# A minibinder against the Hfq-related RNA-binding protein of Umezakia ovalisporum

The surface covered on this Hfq-related protein consisted mainly of β-strands, bordered by loops and helical segments, with tryptophans and aliphatic side chains lying among polar and charged ones. Its partner was a minibinder of 80 residues. None of the binders described here was made or assayed, and all structures and binding effects were computed.

Target sequence: MTITKFDGLLPTIGQVQKLIREKTVVEWKLLTGDLLPGGACWQDHHCVCIVKEENQEITIWKQAMAYLQPK

Starting binder: SPPEPEATRIQRVPASEIDENGRTREPNALAHNPLAREVLRTKVPITGTGEDAEGRRIDRTLQVPGDVLELVIRIYPPPQ

This is the structural model for those sequences.
């Protein structure tokens, strides 16, 4: 099991875009300590939008991310 | 012909619900947004362009009309 870790580093655009294309559900760890499970549906230069649960879309600002891990 | 998005989504949070770190009490569409306080202070919108799994262009605008922080997402079809 490979865990993507972004200690002090933001994920690359390519890494996030791969998660989006493959519709991979991961856990998004925020610098606040929150852990949000979800699949990424789109991104831009500053943020990633994830779908949490059936209908909840959450925009995560890349500056607030710590690391990702498989669910 | 002028471009028209195939979908527009708008997510709103009252400015009073955003703390000094740009966080709401519960995670929502604008949760953990460190830029929210800057936009609330300056009133200058912050834009971005992204892409979804199907190759659709996503135009994202963070803005503050009145006392409401607004995230506007416009989705355009992929290039043909």
């Amino acid at each position: 099991m490979t865990i993507t870790k972004f200690d002090g580093l933001l994920p690359t655009i390519g890494q996030v875009q791969k998660l989006i294309r493959e519709k991979t559900v991961v856990e998004w760890k925020l610098l606040t300590g929150d852990l949000l499970p979800g699949g990424a549906c789109w991104q831009d230069h500053h943020c990633v939008c994830i779908v949490k649960e059936e209908n909840q879309e959450i925009t995560i600002w890349k500056q607030a991310m710590a690391y990702l891990q498989p669910k | 012909s002028p471009p028209e998005p195939e979908a527009t989504r708008i997510q709103r949070v009252p400015a009073s619900e955003i703390d000094e770190n740009g966080r709401t009490r519960e995670p929502n569409a604008l949760a953990h947004n460190p830029l929210a306080r800057e936009v609330l202070r300056t009133k200058v919108p912050i834009t971005g362009t992204g892409e979804d799994a199907e190759g659709r262009r996503i135009d994202r605008t963070l803005q503050v009309p009145g006392d409401v922080l607004e995230l506007v997402i416009r989705i355009y079809p992929p290039p043909q």

A script chose each mutant's replacements and applied them to the incumbent, the best design up to that point.

## 1. Positions 51 and 71

The first mutant combined E to Y at position 51 with L to Q at position 71. Binder E51 had paired its backbone with that of target Q43, and L71 had rested against target T59. Predicted binding was far down against the starting design, which remained the incumbent. No reliable complex emerged, though a polar amide may have been a poor substitute for the packed leucine.

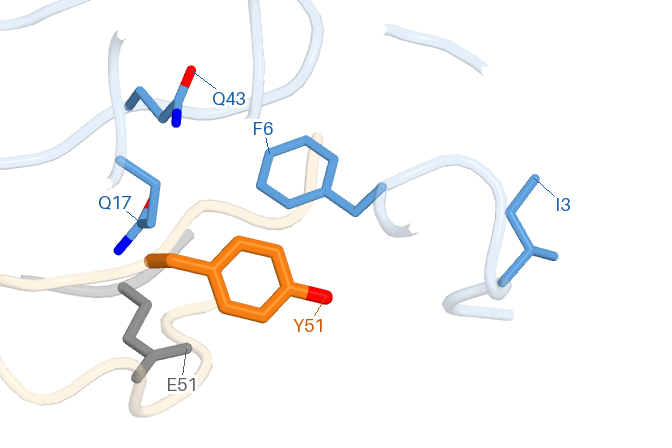
E to Y at binder position 51 near target Q17 and Q43, with the old side chain gray, the new one orange and target residues blue. These views use one predicted model apiece and draw its polar contacts as dashes; the text counts only contacts that most of the models share.

## 2. Positions 49 and 50

T to N at position 49 and G to T at position 50 altered a binder strand that only grazed target Q43, D44 and H45. When they were modeled, the complex was greatly destabilized. Its geometry was uncertain, but β-branched threonine may not have fitted where glycine had.

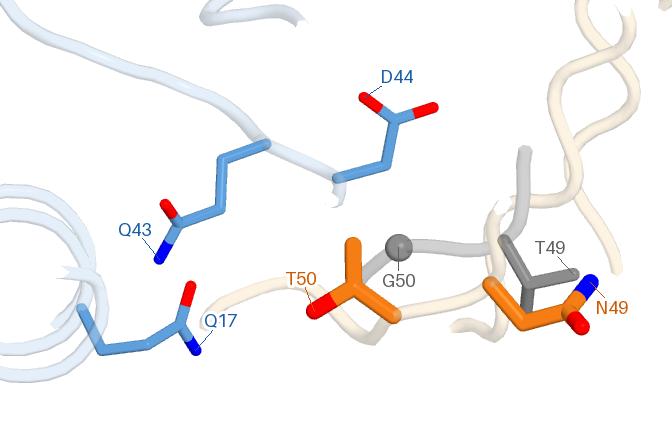
T to N at position 49 and G to T at position 50, near target Q17, Q43 and D44.

## 3. Positions 9 and 53

R to H at position 9 accompanied A to K at position 53. In the binder's loops, R9 had formed a salt bridge with target E57, and A53 had touched target I20. The pair was predicted to weaken binding severely. No dependable pose resulted, but lysine could have been repelled by target R21 and K23.

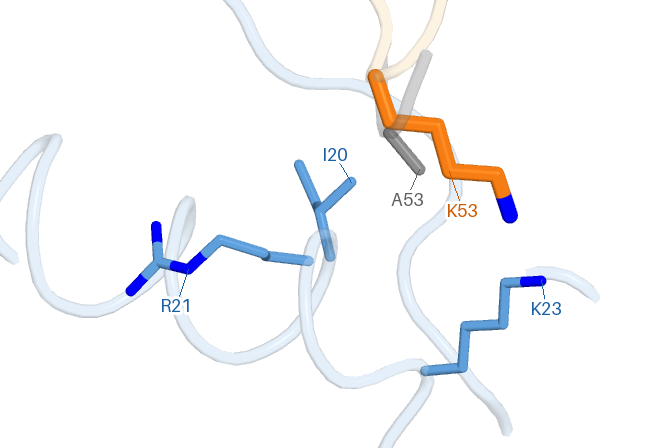
A to K at position 53, near target I20, R21 and K23.

## 4. Positions 9 and 71

R to A at position 9 and L to F at position 71 changed the partners of target E57 and T59, respectively. Together they seemed to diminish predicted affinity greatly. The binder could not be placed reliably, and either the lost charge or the bulkier ring might have been responsible.

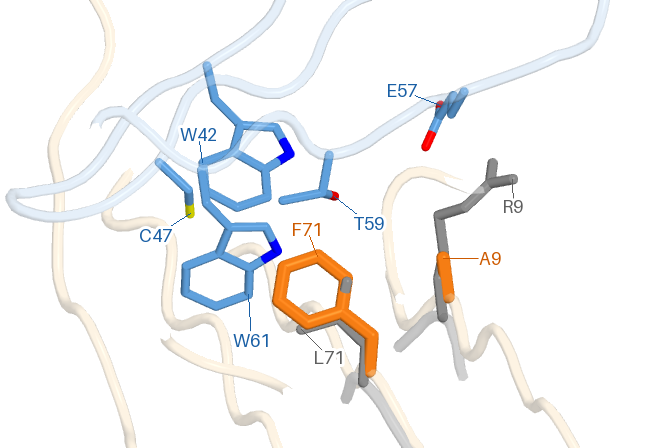
R to A at position 9 and L to F at position 71, laid onto the earlier pose near target E57, T59 and W61.

## 5. Positions 9, 33 and 51

This mutant carried R to I at position 9, N to L at position 33 and E to V at position 51. The old residues had met target E57, W61 and Q43, respectively. Computed binding fell far below the incumbent's. No trustworthy structure showed which of these polar-to-hydrophobic replacements mattered.

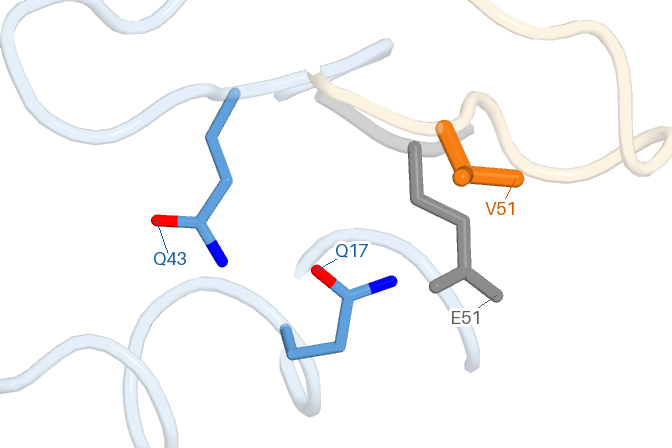
E to V at position 51, near target Q17 and Q43.

## 6. Positions 32 and 71

H to N at position 32 came with L to S at position 71. Binder H32 had touched target L30 and hydrogen-bonded to target D34, while L71 had covered target T59. The modeled complex was strongly destabilized and had no well-defined arrangement. Both side chains became smaller, so lost packing was a plausible cause.

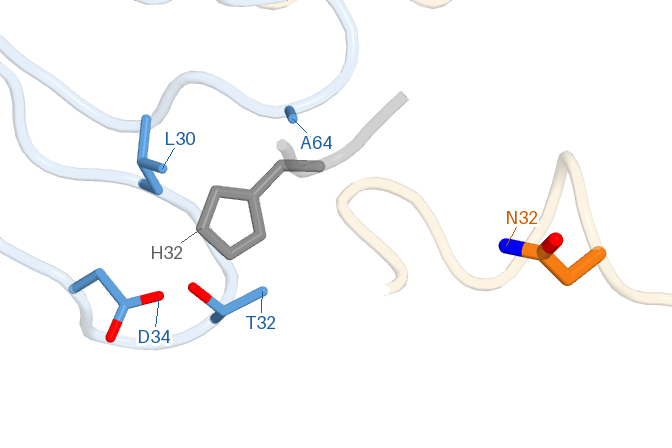
H to N at position 32, laid onto the earlier pose near target L30, T32 and D34.

## 7. Positions 27, 33 and 60

The replacements were P to Y at position 27, N to E at position 33 and R to N at position 60. The backbone of P27 had bonded to target Q56, and N33 had touched target W61. R60 had lain across target W42, C47 and W61 and formed a salt bridge with target D44. The set was predicted to weaken binding greatly. Its contacts were unresolved, leaving the cause open.

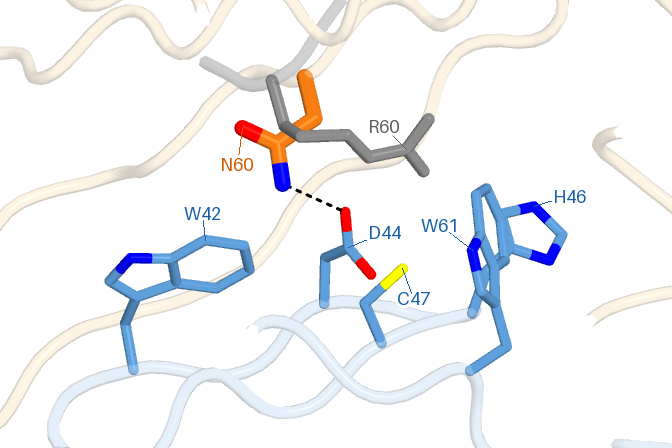
R to N at position 60, near target W42, D44 and W61.

## 8. Positions 33, 50 and 60

N to D at position 33, G to R at position 50 and R to K at position 60 came together. N33 and R60 had both touched target W61, and G50 had skimmed target Q43 and D44. Predicted affinity seemed much diminished, and no credible pose remained. Lysine preserved the charge at position 60, but arginine may have been too large for the glycine site.

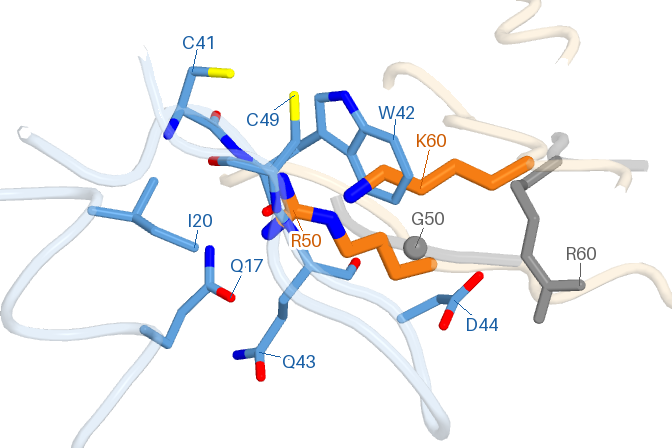
G to R at position 50 and R to K at position 60, laid onto the earlier pose near target W42, Q43 and D44.

## 9. Positions 35 and 71

L to S at position 35 was paired with L to F at position 71. L35, in the binder's helix, had leaned on target W61, and L71 on target T59. Predicted binding was down against the incumbent, though less steeply than in the preceding mutants. The placement was uncertain, but serine presumably offered the tryptophan less nonpolar surface.

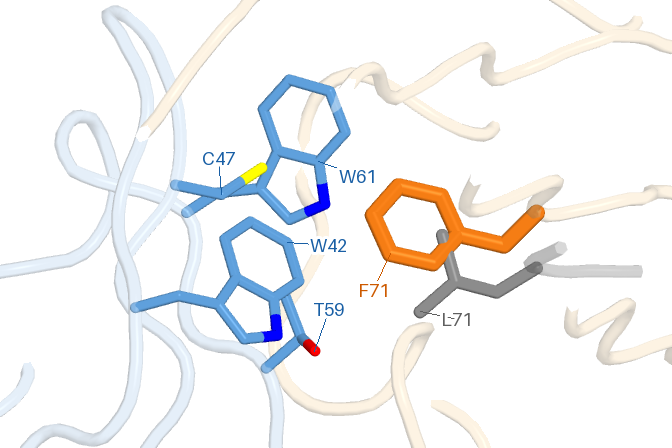
L to F at position 71, near target W42, C47, T59 and W61.

## 10. Positions 51 and 54

E to N at position 51 and E to Q at position 54 exchanged acids for amides. E51 had paired with the backbone of target Q43, and E54 had formed a salt bridge with target K23. When these were modeled, the complex was heavily destabilized. No firm pose was found, but the lost negative charge may have reduced attraction to the target's basic residues.

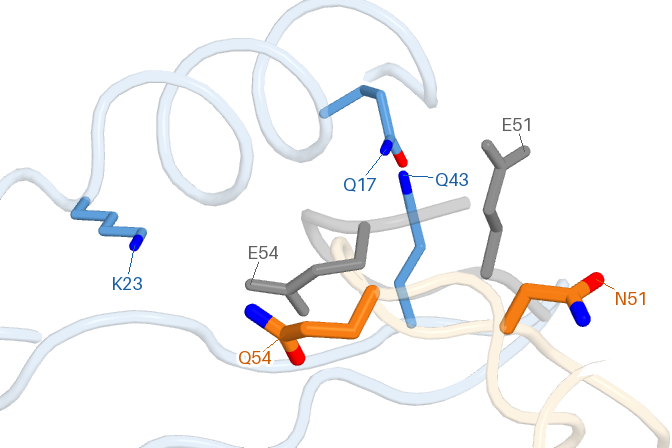
E to N at position 51 and E to Q at position 54, near target Q17, K23 and Q43.

## 11. Positions 32 and 33

H to P at position 32 and N to V at position 33 fell where a binder strand met the helix. H32 had engaged target L30 and D34, and N33 target W61. The pair was predicted to strengthen binding, and this mutant became the incumbent.

P32 now lay against target W61 and Q63, while V33 made no lasting contact. The backbone of binder L30 gained a hydrogen bond to target W61, A31 packed against the same residue, and L35 reached target Q63. The segment appeared to have settled around the tryptophan, although neither replacement could be credited alone.

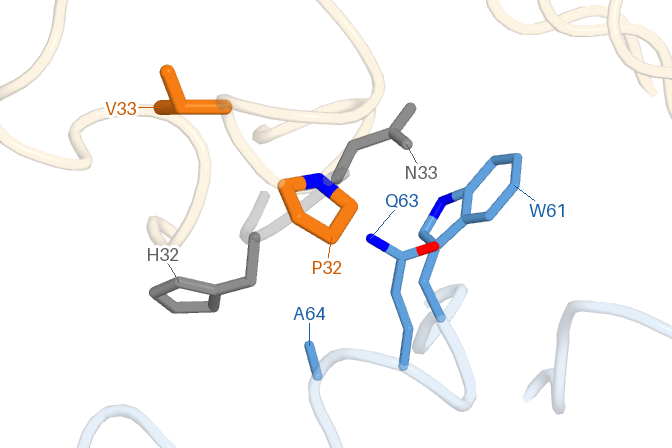
H to P at position 32 and N to V at position 33 near target W61, Q63 and A64, with the old binder laid onto the new pose.

## 12. Positions 17 and 31

E to V at position 17 accompanied A to I at position 31. E17 had made no persistent contact, whereas A31 had touched target W61. The replacements seemed to enhance predicted affinity, and both were carried forward.

I31 stayed on target W61, and V17 just brushed target E57. Binder T8, I10 and R25 gained packing against target L31, T32 and E57, respectively. The recently gained contacts of binder L30 and L35 lapsed, as did one between R60 and target H46. Isoleucine may have covered more of the indole ring, and removing an acid near target E57 may have eased repulsion.

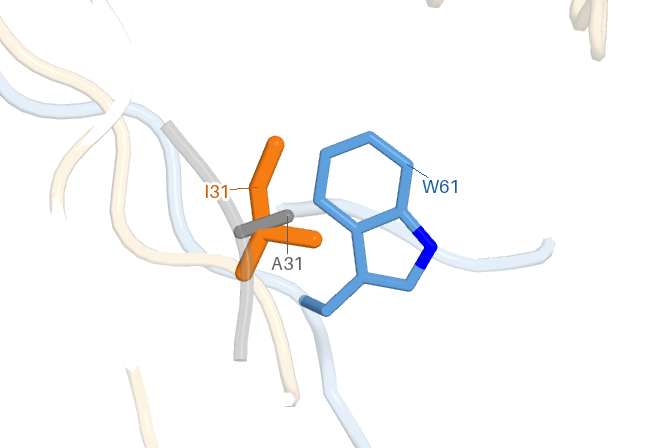
A to I at position 31, beside target W61.

## 13. Positions 52 and 71

D to E at position 52 came with L to E at position 71. D52 had rested on target W42, and L71 by now touched target T59 and W61. Predicted binding dropped far below the incumbent's. No reliable contacts could be read, but burying a carboxylate in place of leucine would probably have been costly.

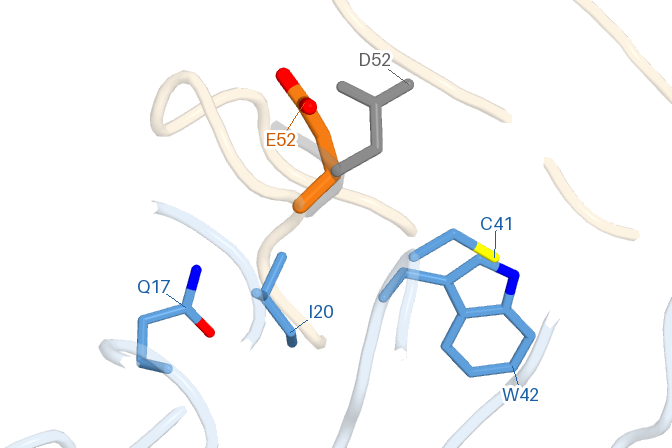
D to E at position 52, near target Q17, I20, C41 and W42.

## 14. Positions 8 and 53

T to D at position 8 and A to P at position 53 changed loop residues that had touched target L31 and I20, respectively. In the model, the complex was greatly destabilized.

D8 scarcely reached target L31, while P53 met target I20 and C41. Binder I10 and P32 gained contacts with target L30 and A64, but R25 lost its packing against target E57, and E54 its salt bridge with target K23. Aspartate probably suited the leucine poorly, and proline may have bent its loop away from the lysine.

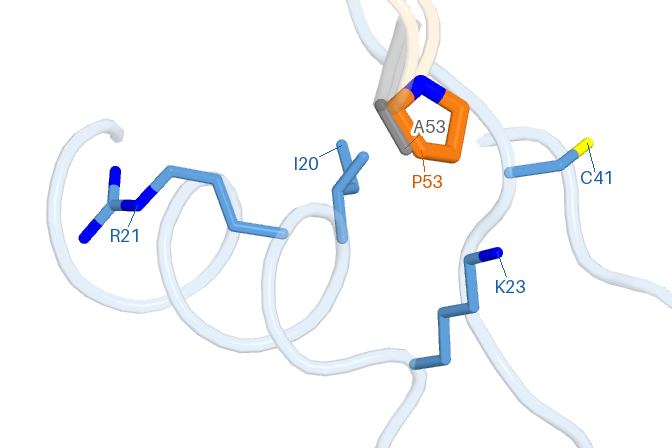
A to P at position 53, near target I20, K23 and C41.

## 15. Positions 10, 27 and 49

This mutant combined I to L at position 10, P to S at position 27 and T to V at position 49. I10 had touched target T32 and A64, P27 had lain against target E57, and T49 had grazed target D44. The set was predicted to strengthen binding and gave the new incumbent.

L10 and V49 kept their predecessors' contacts, while S27 hydrogen-bonded to the backbone of target E57. The backbone of D52 gained a bond to target Q17, and R25 ceased packing against target E57. Serine may have helped by extending the hydrogen bonding along the target strand, but its effect was not isolated.

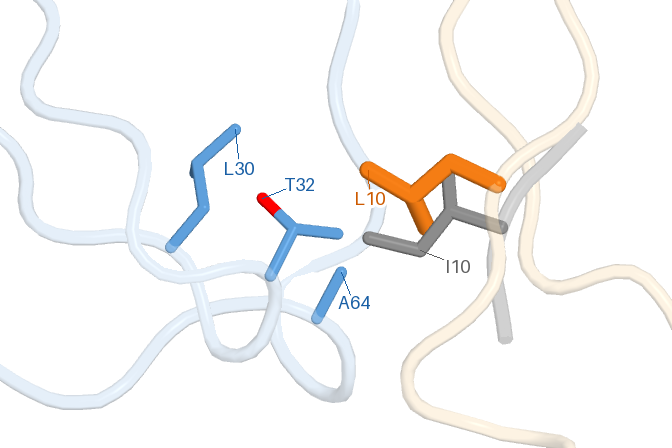
I to L at position 10, near target L30, T32 and A64.

## 16. Positions 30 and 62

L to M at position 30 was joined by L to H at position 62. Binder L30 had packed against target I58 and I60 and, in this incumbent, paired with the backbone of target T59 and W61. L62 had also touched that tryptophan. The pair seemed to diminish computed affinity sharply, leaving no convincing pose. Flexible methionine and polar histidine may have fitted this hydrophobic center less well.

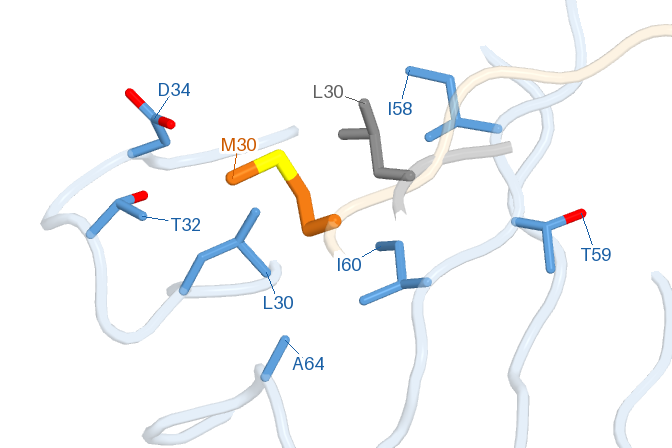
L to M at position 30, near target I58, T59 and I60.

## 17. Positions 28 and 60

N to W at position 28 came with R to I at position 60. N28 had paired with the backbone of target T59, and R60 had engaged target W42, D44, C47 and W61. Predicted binding was roughly flat against the incumbent, which was retained.

W28 kept the backbone bond, which needed no particular side chain. I60 touched target W42 and D44 without a salt bridge, while binder I46 and T47 gained contacts with target H46. These gains may have offset the loss of arginine.

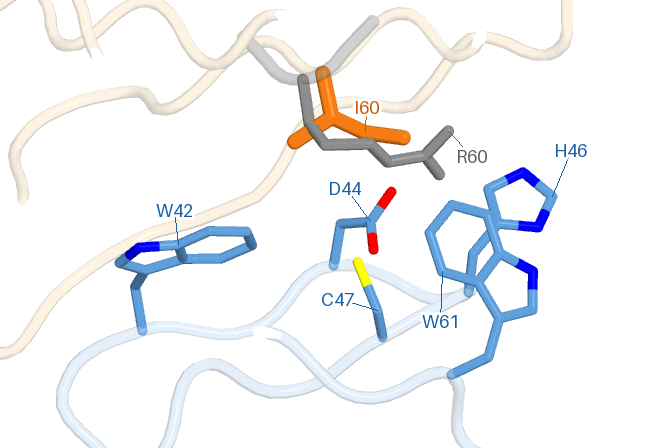
R to I at position 60, near target W42, D44, H46 and W61.

## 18. Positions 28, 29 and 50

The replacements were N to D at position 28, A to G at position 29 and G to E at position 50. N28 and A29 had held target T59 by backbone bonding and packing, respectively, and G50 had lightly touched target Q43 and D44. When modeled, the complex was severely destabilized and its geometry became doubtful. Glycine may have loosened the strand, and the new acids may have been repelled by target E57 and D44.

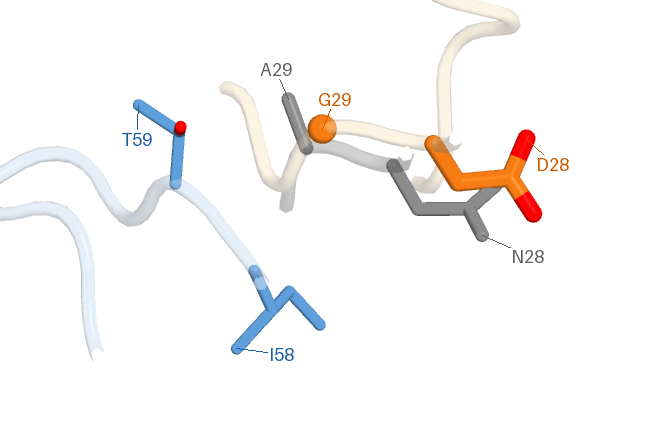
N to D at position 28 and A to G at position 29, laid onto the earlier pose near target I58 and T59.

## 19. Positions 32 and 33

P to M at position 32 accompanied V to A at position 33. P32 had rested on target W61 and Q63, while V33 had lacked a steady partner. The pair was predicted to leave binding about unchanged, and the incumbent stayed. M32 made the same contacts and A33 remained free of the target, suggesting that the proline ring was not essential.

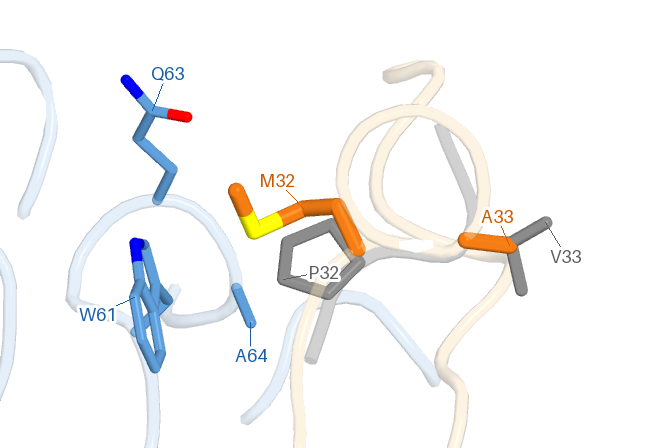
P to M at position 32 and V to A at position 33, near target W61, Q63 and A64.

## The final design and the target's preferences

The best design was mutant 15, which also carried the replacements of mutants 11 and 12 and was predicted to bind far better than the start.

Final binder: SPPEPEATRLQRVPASVIDENGRTRESNALIPVPLAREVLRTKVPITGVGEDAEGRRIDRTLQVPGDVLELVIRIYPPPQ

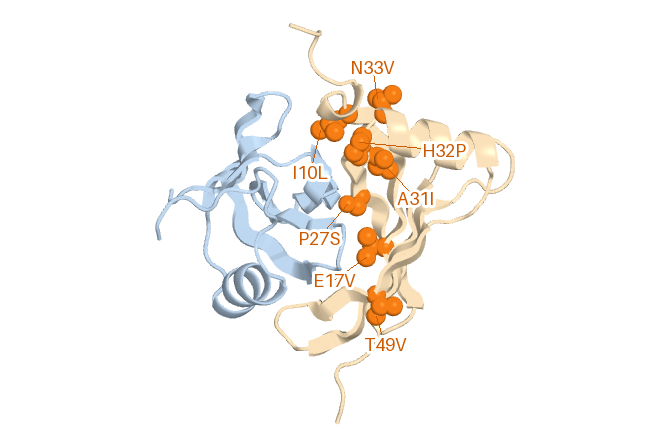
The whole final complex, with the target pale blue, the binder pale orange and side chains that differ from the start as orange spheres.

The predictions favored a binder that paired with the target's strands and covered its tryptophans. The backbones of binder N28 and L30 bonded to target T59 and W61, and that of E51 to target Q43, while S27 bonded to the backbone of target E57. Nonpolar side chains at binder positions 31, 32, 35, 62 and 71 surrounded target W61, and leucine at position 30 covered target I58 and I60. Binder D52, I58, R60 and I73 enclosed target W42. Binder R25, E54 and R60 supplied charges complementary to target E57, K23 and D44. In the combinations tried, position 28 tolerated tryptophan, position 32 methionine and position 60 isoleucine.

The predictions disfavored every mutant that replaced binder R9, G50, E51, A53 or L71, although no replacement was examined alone. With that caution, they favored keeping positions 50 and 53 small, 51 and 54 acidic and 71 a leucine, and avoiding polar residues in place of the leucines around target W61.